Designing a minibinder against a DUF5071 domain-containing protein

Target, a DUF5071 domain-containing protein from Paenibacillus (possibly one domain of it): MTESNHLIPKSKFDFGAIQRLQQLDPQALIPILSELLVWLQDINWPVAIPMSKILLIVPNEIVPHVRNVLHTNDSEWIEWCLQYIVSFLPVALIRKLEPELQRIAYSPTKEEVEGESHLTAQELLQTLDNH

Starting binder, 89 residues: QSVEMLLRNLKKMLKVAANTLKDYFERQEELAEEIRENKDDPEKAIELLEELIQVFRFMKELREDMRKAVEKLIAAIRDEDDDDDDDDQ

Computed backbone of the complex, before any changes:
Amino acid sequence: MTESNHLIPKSKFDFGAIQRLQQLDPQALIPILSELLVWLQDINWPVAIPMSKILLIVPNEIVPHVRNVLHTNDSEWIEWCLQYIVSFLPVALIRKLEPELQRIAYSPTKEEVEGESHLTAQELLQTLDNH
Amino acid sequence: QSVEMLLRNLKKMLKVAANTLKDYFERQEELAEEIRENKDDPEKAIELLEELIQVFRFMKELREDMRKAVEKLIAAIRDEDDDDDDDDQ
Repeated sequence: MTESNHLIPKSKFDFGAIQRLQQLDPQALIPILSELLVWLQDINWPVAIPMSKILLIVPNEIVPHVRNVLHTNDSEWIEWCLQYIVSFLPVALIRKLEPELQRIAYSPTKEEVEGESHLTAQELLQTLDNH
Repeated sequence: QSVEMLLRNLKKMLKVAANTLKDYFERQEELAEEIRENKDDPEKAIELLEELIQVFRFMKELREDMRKAVEKLIAAIRDEDDDDDDDDQ
């Protein structure tokens, strides 16, 4: 608990936390992934894009957490997860999110249409056609 | 990916980058003031200077990401011209 407090950013400018995460053994990221993924809720936060790259160090393990985000009503968080995590995943892992992508692509909320997340999801689904 | 999708994604990325750089520049100004306010505390001043170096590092990474996105779009535009059998004959 105390050790992980230094790993979770304390503010949008907590670059110290980013540095510690970048130097961490990837296995140590796994228990805190849900807490780290929160930092993609606003991609404009200075730590957000660096965080997205850290999360991709453990792509298999981030998938369930991304799935949980895709089931929320936070349309901005959904868009940033699609654009900065899912779009960089191997096709095999994108496929594990296909039900969520189908919903966003073809049954989007109004907010998801405004953010063009339905278009992002459609593009991701097109990558799955290449089996 | 299609050229239209890459262009749409680049447009979003450029907007994000503008907002993020604004925050970086604001943090730079805050750090400059905090460093001045702590001129008699060398340990704290060094800590603040180290944060400033990190701000510069992440600004550089952001610019590199934008350059790579532009390069990817250029490549896609060139590829679609060739794939459409759109000759300059």

The target site includes a largely nonpolar patch (F13, F15, I18, P46, P50), polar residues such as Q19, Q22, N44 and K53, and an acidic region (E79, E116, E123). The binder meets it with helices 1 and 2.

All structures are computed, and every change in binding comes from how a prediction model scores the interface, not from measurement. Each design is built from and compared with the reference, the best so far. Swaps always refer to the binder.

Problem 1. How does T20I/R27K/F58Y affect the starting binder? Solution. It is predicted to strengthen binding and becomes the reference. On helix 1, I20 trades a hydrogen bond to the target's N44 backbone for packing against N44 and P46, while K27 keeps arginine's contact with target F13. On helix 2, Y58 still lies against target F15, I18 and P50 and adds a hydrogen bond to Q22. This design alone cannot apportion the credit.

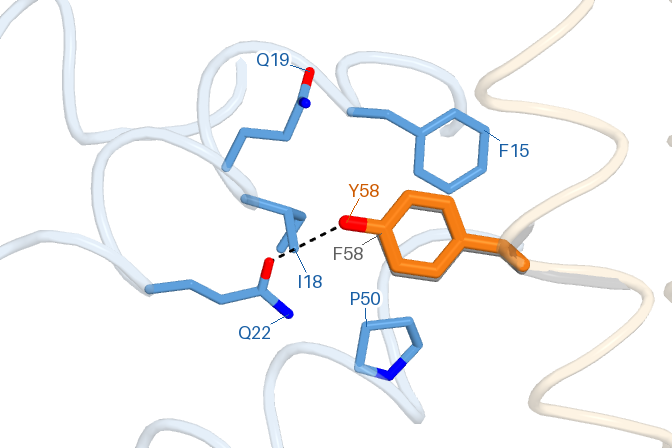
F58Y beside target F15, I18, Q22 and P50, with the old side chain gray, the new one orange and target residues blue. The close-ups each come from a single predicted structure, whose polar contacts are dashed; the discussion ignores those that don't recur across predictions.

Problem 2. What follows from the reversion Y58F? Solution. Predicted binding is essentially unchanged, so Y58 stays. Phenylalanine loses the hydrogen bond to target Q22 but still covers F15, I18 and P50, suggesting that the hydroxyl adds little to the ring.

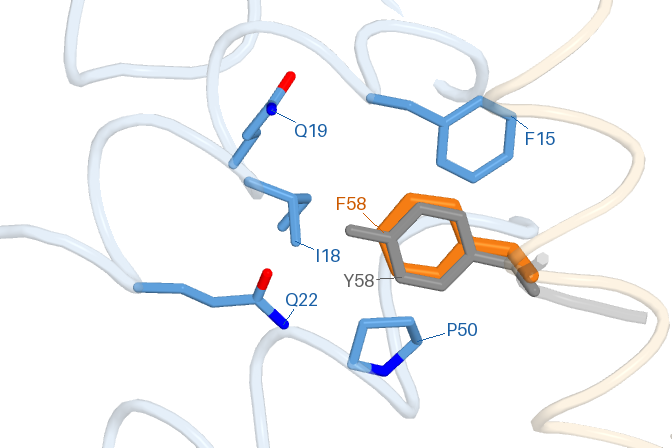
Y58F beside target F15, I18, Q22 and P50.

Problem 3. And the reversion I20T? Solution. It scores below the reference. Threonine regains its hydrogen bond to the target's N44 backbone but gives up the packing on N44 and P46, and binder N19 loses its hydrogen bond to N44. Isoleucine's larger nonpolar surface seems to suit this loop better.

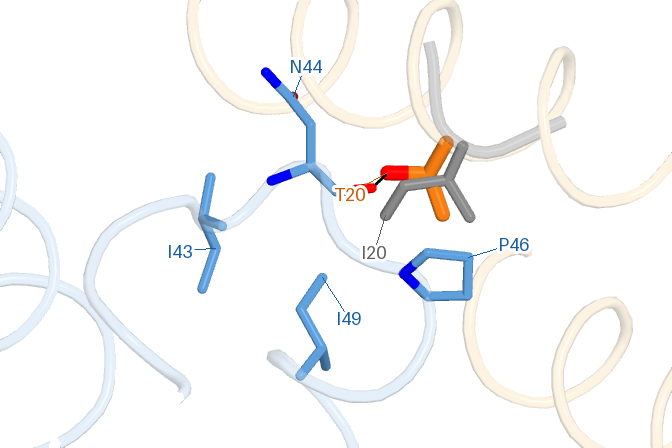
I20T beside target I43, N44, P46 and I49.

Problem 4. What does Q54L do on helix 2? Solution. Predicted binding is improved, and L54 joins the reference. Glutamine hydrogen-bonded to target Q19, whereas leucine rests on target F15, as binder V55 now does too. Burying that exposed ring is probably worth more than a polar bond that competes with water.

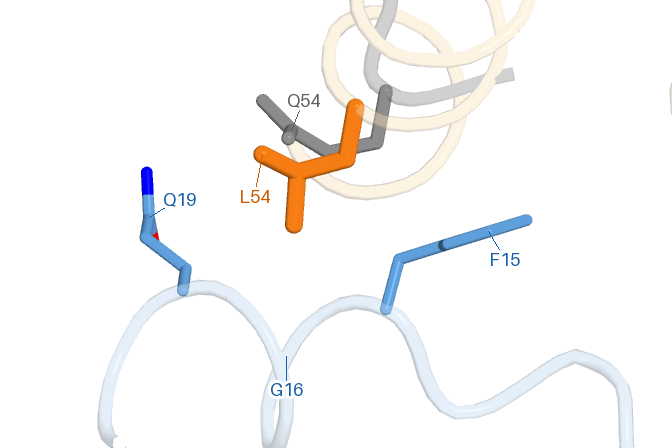
Q54L beside target F15, G16 and Q19.

Problem 5. How does I20L/Y24N/Y58E compare? Solution. It is predicted to weaken binding. L20 keeps isoleucine's partners, but N24 only grazes target F15 and P46, where tyrosine packed. E58 retains target F15 while losing I18, Q22 and P50. Replacing two rings with polar groups plausibly leaves the nonpolar patch poorly covered, though neither swap is isolated.

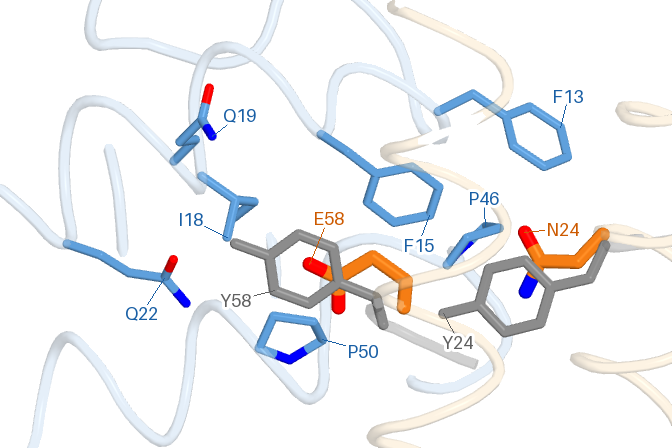
Y58E and Y24N beside target F13, F15, I18, P46 and P50.

Problem 6. What comes of M5A/L7A/N9K, early in helix 1? Solution. This design scores above the reference and replaces it. A5 touches target E123 as methionine did, and position 7 has no steady contact either way. K9 packs against target Q83, which asparagine only brushed, and binder R8 gains a salt bridge to target E123. Extra positive charge near the acidic region may help, but the swaps are not separated.

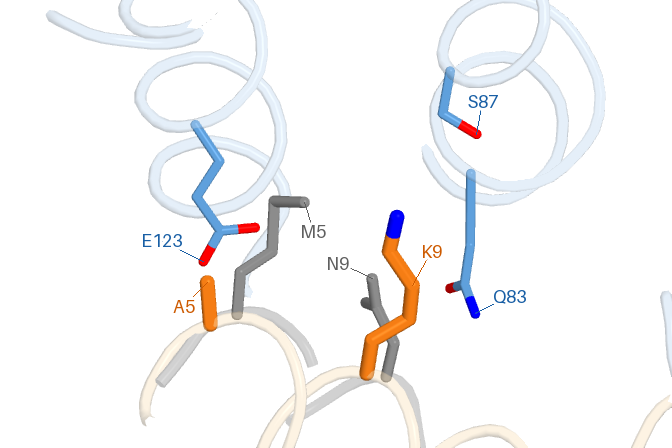
N9K and M5A beside target Q83, S87 and E123.

Problem 7. What happens with K12H/Y58T/D65E? Solution. Predicted binding is sharply reduced, and the model cannot place the binder with confidence. In the reference, binder K12 pairs with target E79 and E116 and hydrogen-bonds to the G115 backbone, Y58 covers the nonpolar patch, and D65 pairs with target K53. Histidine is shorter than lysine and mostly neutral, and threonine has no ring, but there are no reliable new contacts to show which swap matters.

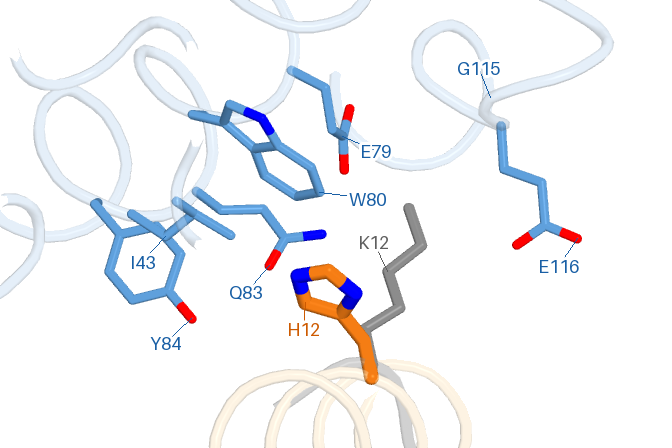
K12H beside target E79, G115 and E116.

Problem 8. What is the effect of V55A on helix 2? Solution. The design scores about level with the reference, which keeps V55. Alanine still reaches target F15, and binder M59 now touches that ring too, perhaps making up for the smaller side chain.

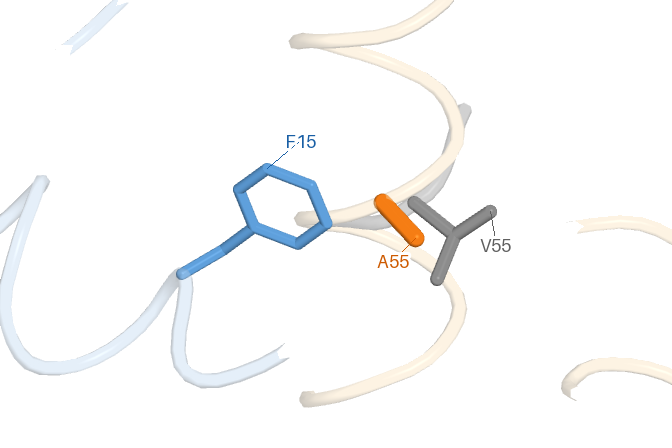
V55A beside target F15.

Problem 9. What about Q1M/I35V/V55I? Solution. Predicted binding holds steady, and the swaps are not kept. Positions 1 and 35 make no lasting target contact before or after, and I55 meets target F15 as valine did. Position 55 appears to accept several sizes of nonpolar side chain.

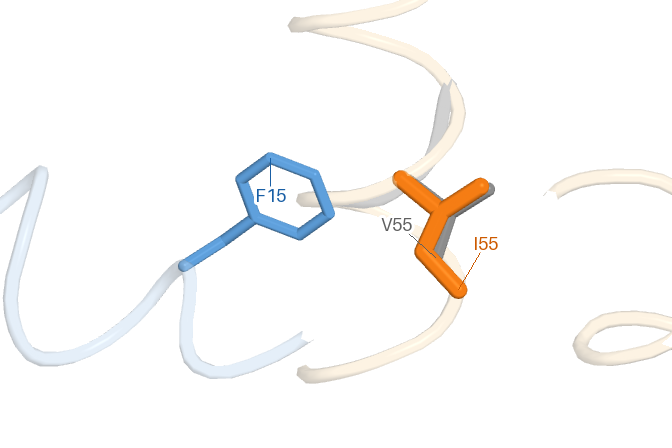
V55I beside target F15.

Problem 10. Where does R8Q/K27M/Y58P stand? Solution. It scores far below the reference. Q8 loses all of arginine's steady contacts: salt bridges to target E116 and E123, a hydrogen bond to T120 and packing on L119. P58 keeps only target F15, and proline may also distort helix 2. M27 adds target F15 to its F13 contact, but the likely damage at both ends of the site seems to dominate.

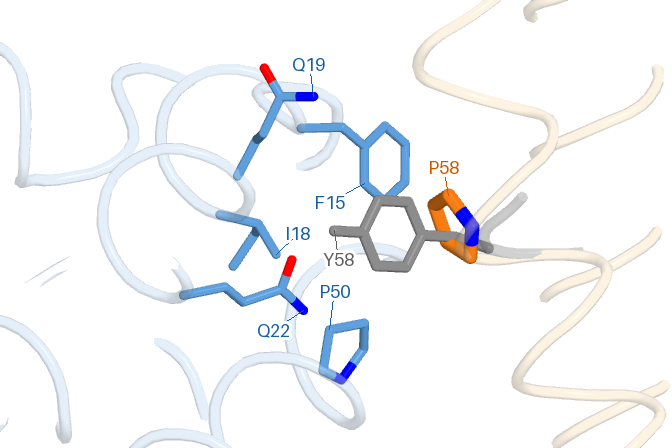
Y58P beside target F15, I18, Q22 and P50.

Problem 11. How does Y24M on helix 1 fare? Solution. The swap is predicted to strengthen binding and enters the reference. Methionine packs against target F15 and P46 just as tyrosine did, so the contacts do not explain the gain. Its flexible nonpolar chain may simply fit more closely.

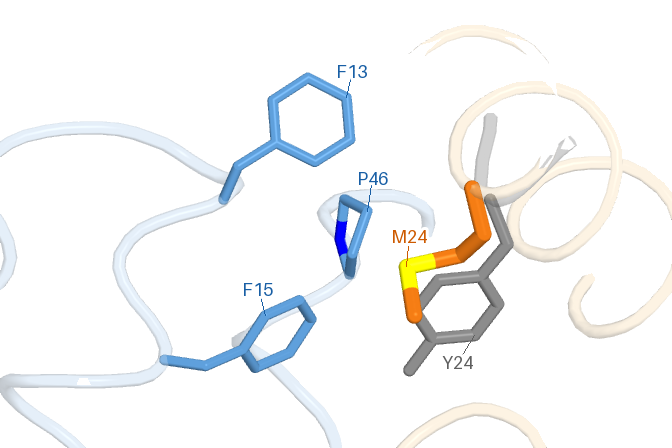
Y24M beside target F13, F15 and P46.

Problem 12. What results from R8D/D23K/E61W? Solution. Predicted binding is greatly reduced. D8 puts a negative charge near the target's glutamates and loses arginine's contacts, while binder K12 lets go of target E79 and G115. K23 forfeits the salt bridge to the target's own K12 but adds P46 to its F13 contact. W61 trades a salt bridge with target K53 for packing on I49, P50 and K53. The charge reversal at position 8 is a likely, though unisolated, cause.

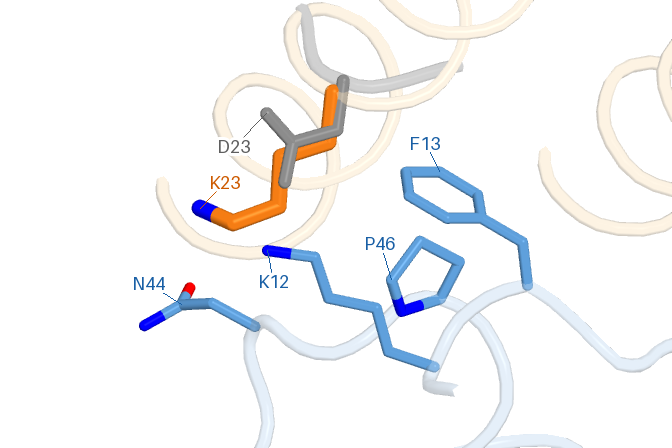
D23K beside target K12, F13, N44 and P46.

Problem 13. What does K9S/M13L/I20L do? Solution. It scores below the reference. Position 9, by now only skimming target Q83, and position 13, skimming Y84, remain marginal. L20 keeps target N44 and P46, but binder N19 and D23 lose their packing on N44 and F13, respectively. Leucine's different branching or the loss of lysine's charge could be responsible.

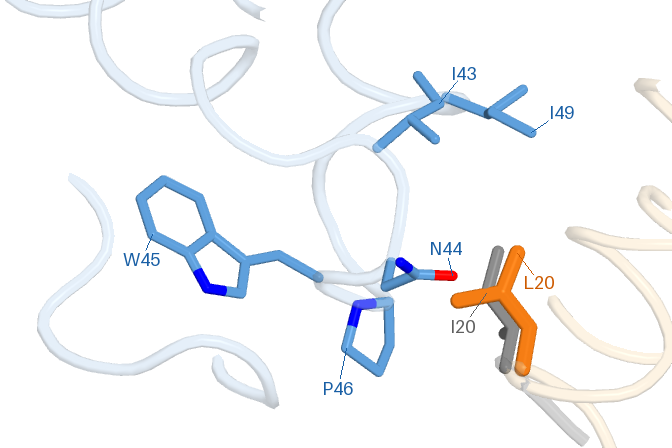
I20L beside target I43, N44, P46 and I49.

Problem 14. How does the reversion K27R compare? Solution. Predicted binding is about the same, and K27 stays. Both long, basic side chains lie against target F13. With designs 2 and 3, this points to T20I as the main contributor in design 1.

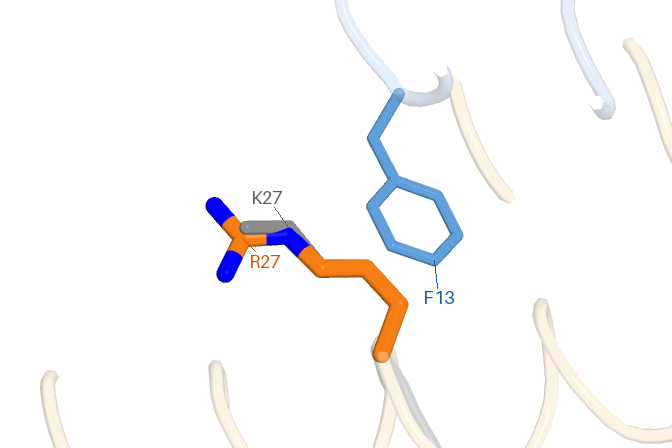
K27R beside target F13.

Problem 15. What follows from K9L/L54N/L62F? Solution. The set is predicted to weaken binding substantially. L9 and F62 turn glancing contacts with target Q83 and I49 into packing, and N54 hydrogen-bonds to target Q19 while still touching F15. However, binder V55 leaves target F15, and binder R57 loses its hydrogen bond to target Q22. A polar residue at 54 may again be unfavorable, but the contacts hardly explain so large a drop.

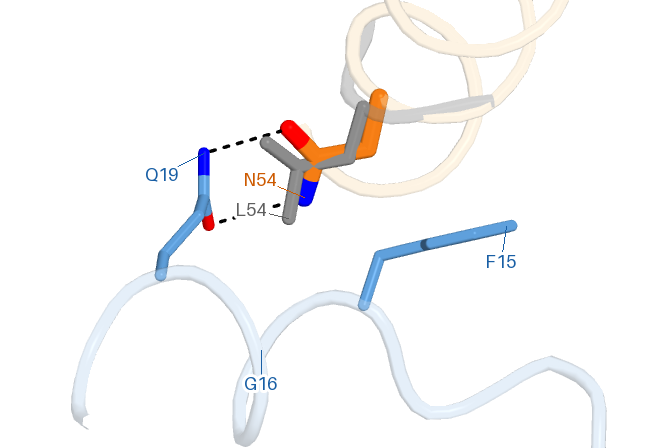
L54N beside target F15, G16 and Q19.

Problem 16. What is the effect of D23V on helix 1? Solution. It scores roughly even with the reference, so D23 remains. Valine gives up the salt bridge to target K12, keeps F13 and adds P46. The nonpolar packing may offset the lost charge pair.

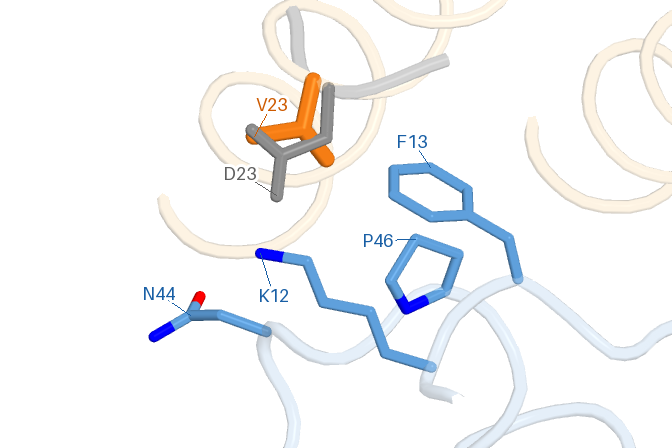
D23V beside target K12, F13, N44 and P46.

Problem 17. What comes of A5R/R8L/L62F? Solution. Predicted binding is reduced, and the reference stands. R5 takes over R8's contacts with target E116, L119, T120 and E123, while L8 only grazes E116 and F62, like leucine, only grazes I49. Binder K12, however, loses its salt bridge to target E79. An arginine one turn away seems to be only a partial substitute.

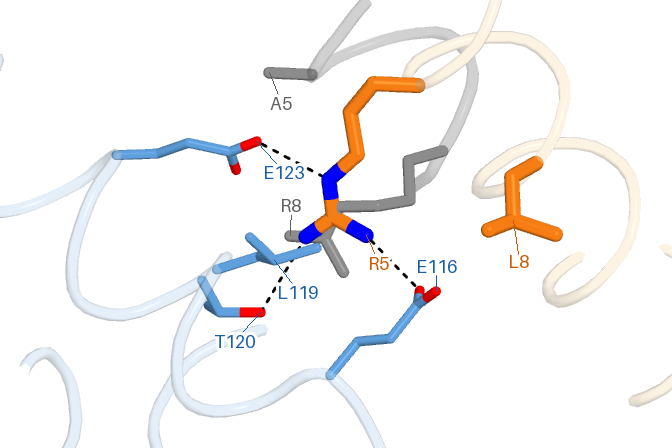
R8L and A5R beside target E116, L119, T120 and E123.

The best overall is design 11, which carries M5A/L7A/N9K/T20I/Y24M/R27K/Q54L/F58Y. It scores far above the starting binder, with a confidently predicted interface.

Final binder: QSVEALARKLKKMLKVAANILKDMFEKQEELAEEIRENKDDPEKAIELLEELILVFRYMKELREDMRKAVEKLIAAIRDEDDDDDDDDQ

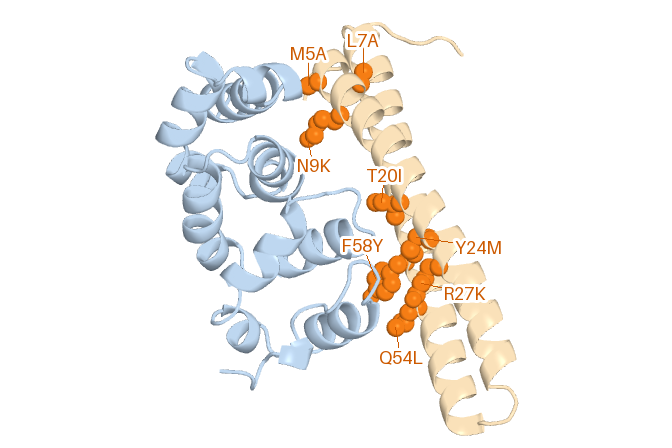
The final complex, with the target pale blue, the binder pale orange and side chains that differ from the start as orange spheres.

For this target, the predictions favor nonpolar cover over F15, P46 and P50. Single swaps support binder I20 against the N44 loop, M24 against F15 and P46, and L54 against F15. Binder position 58 does equally well with tyrosine or phenylalanine. The acidic region appears to want long, positive side chains, with binder R8 reaching target E116 and E123 and binder K12 reaching E79 and E116, although that evidence comes from combined swaps. Binder E61 and D65 pair with target K53, but neither is tested alone. Binder positions 23, 27 and 55 tolerate some variation.

The predictions discourage trading nonpolar packing for a hydrogen bond at binder position 20 or 54. Less directly, they warn against a polar residue at 24, losing the ring at 58, and removing or reversing the positive charge at 8 or 12.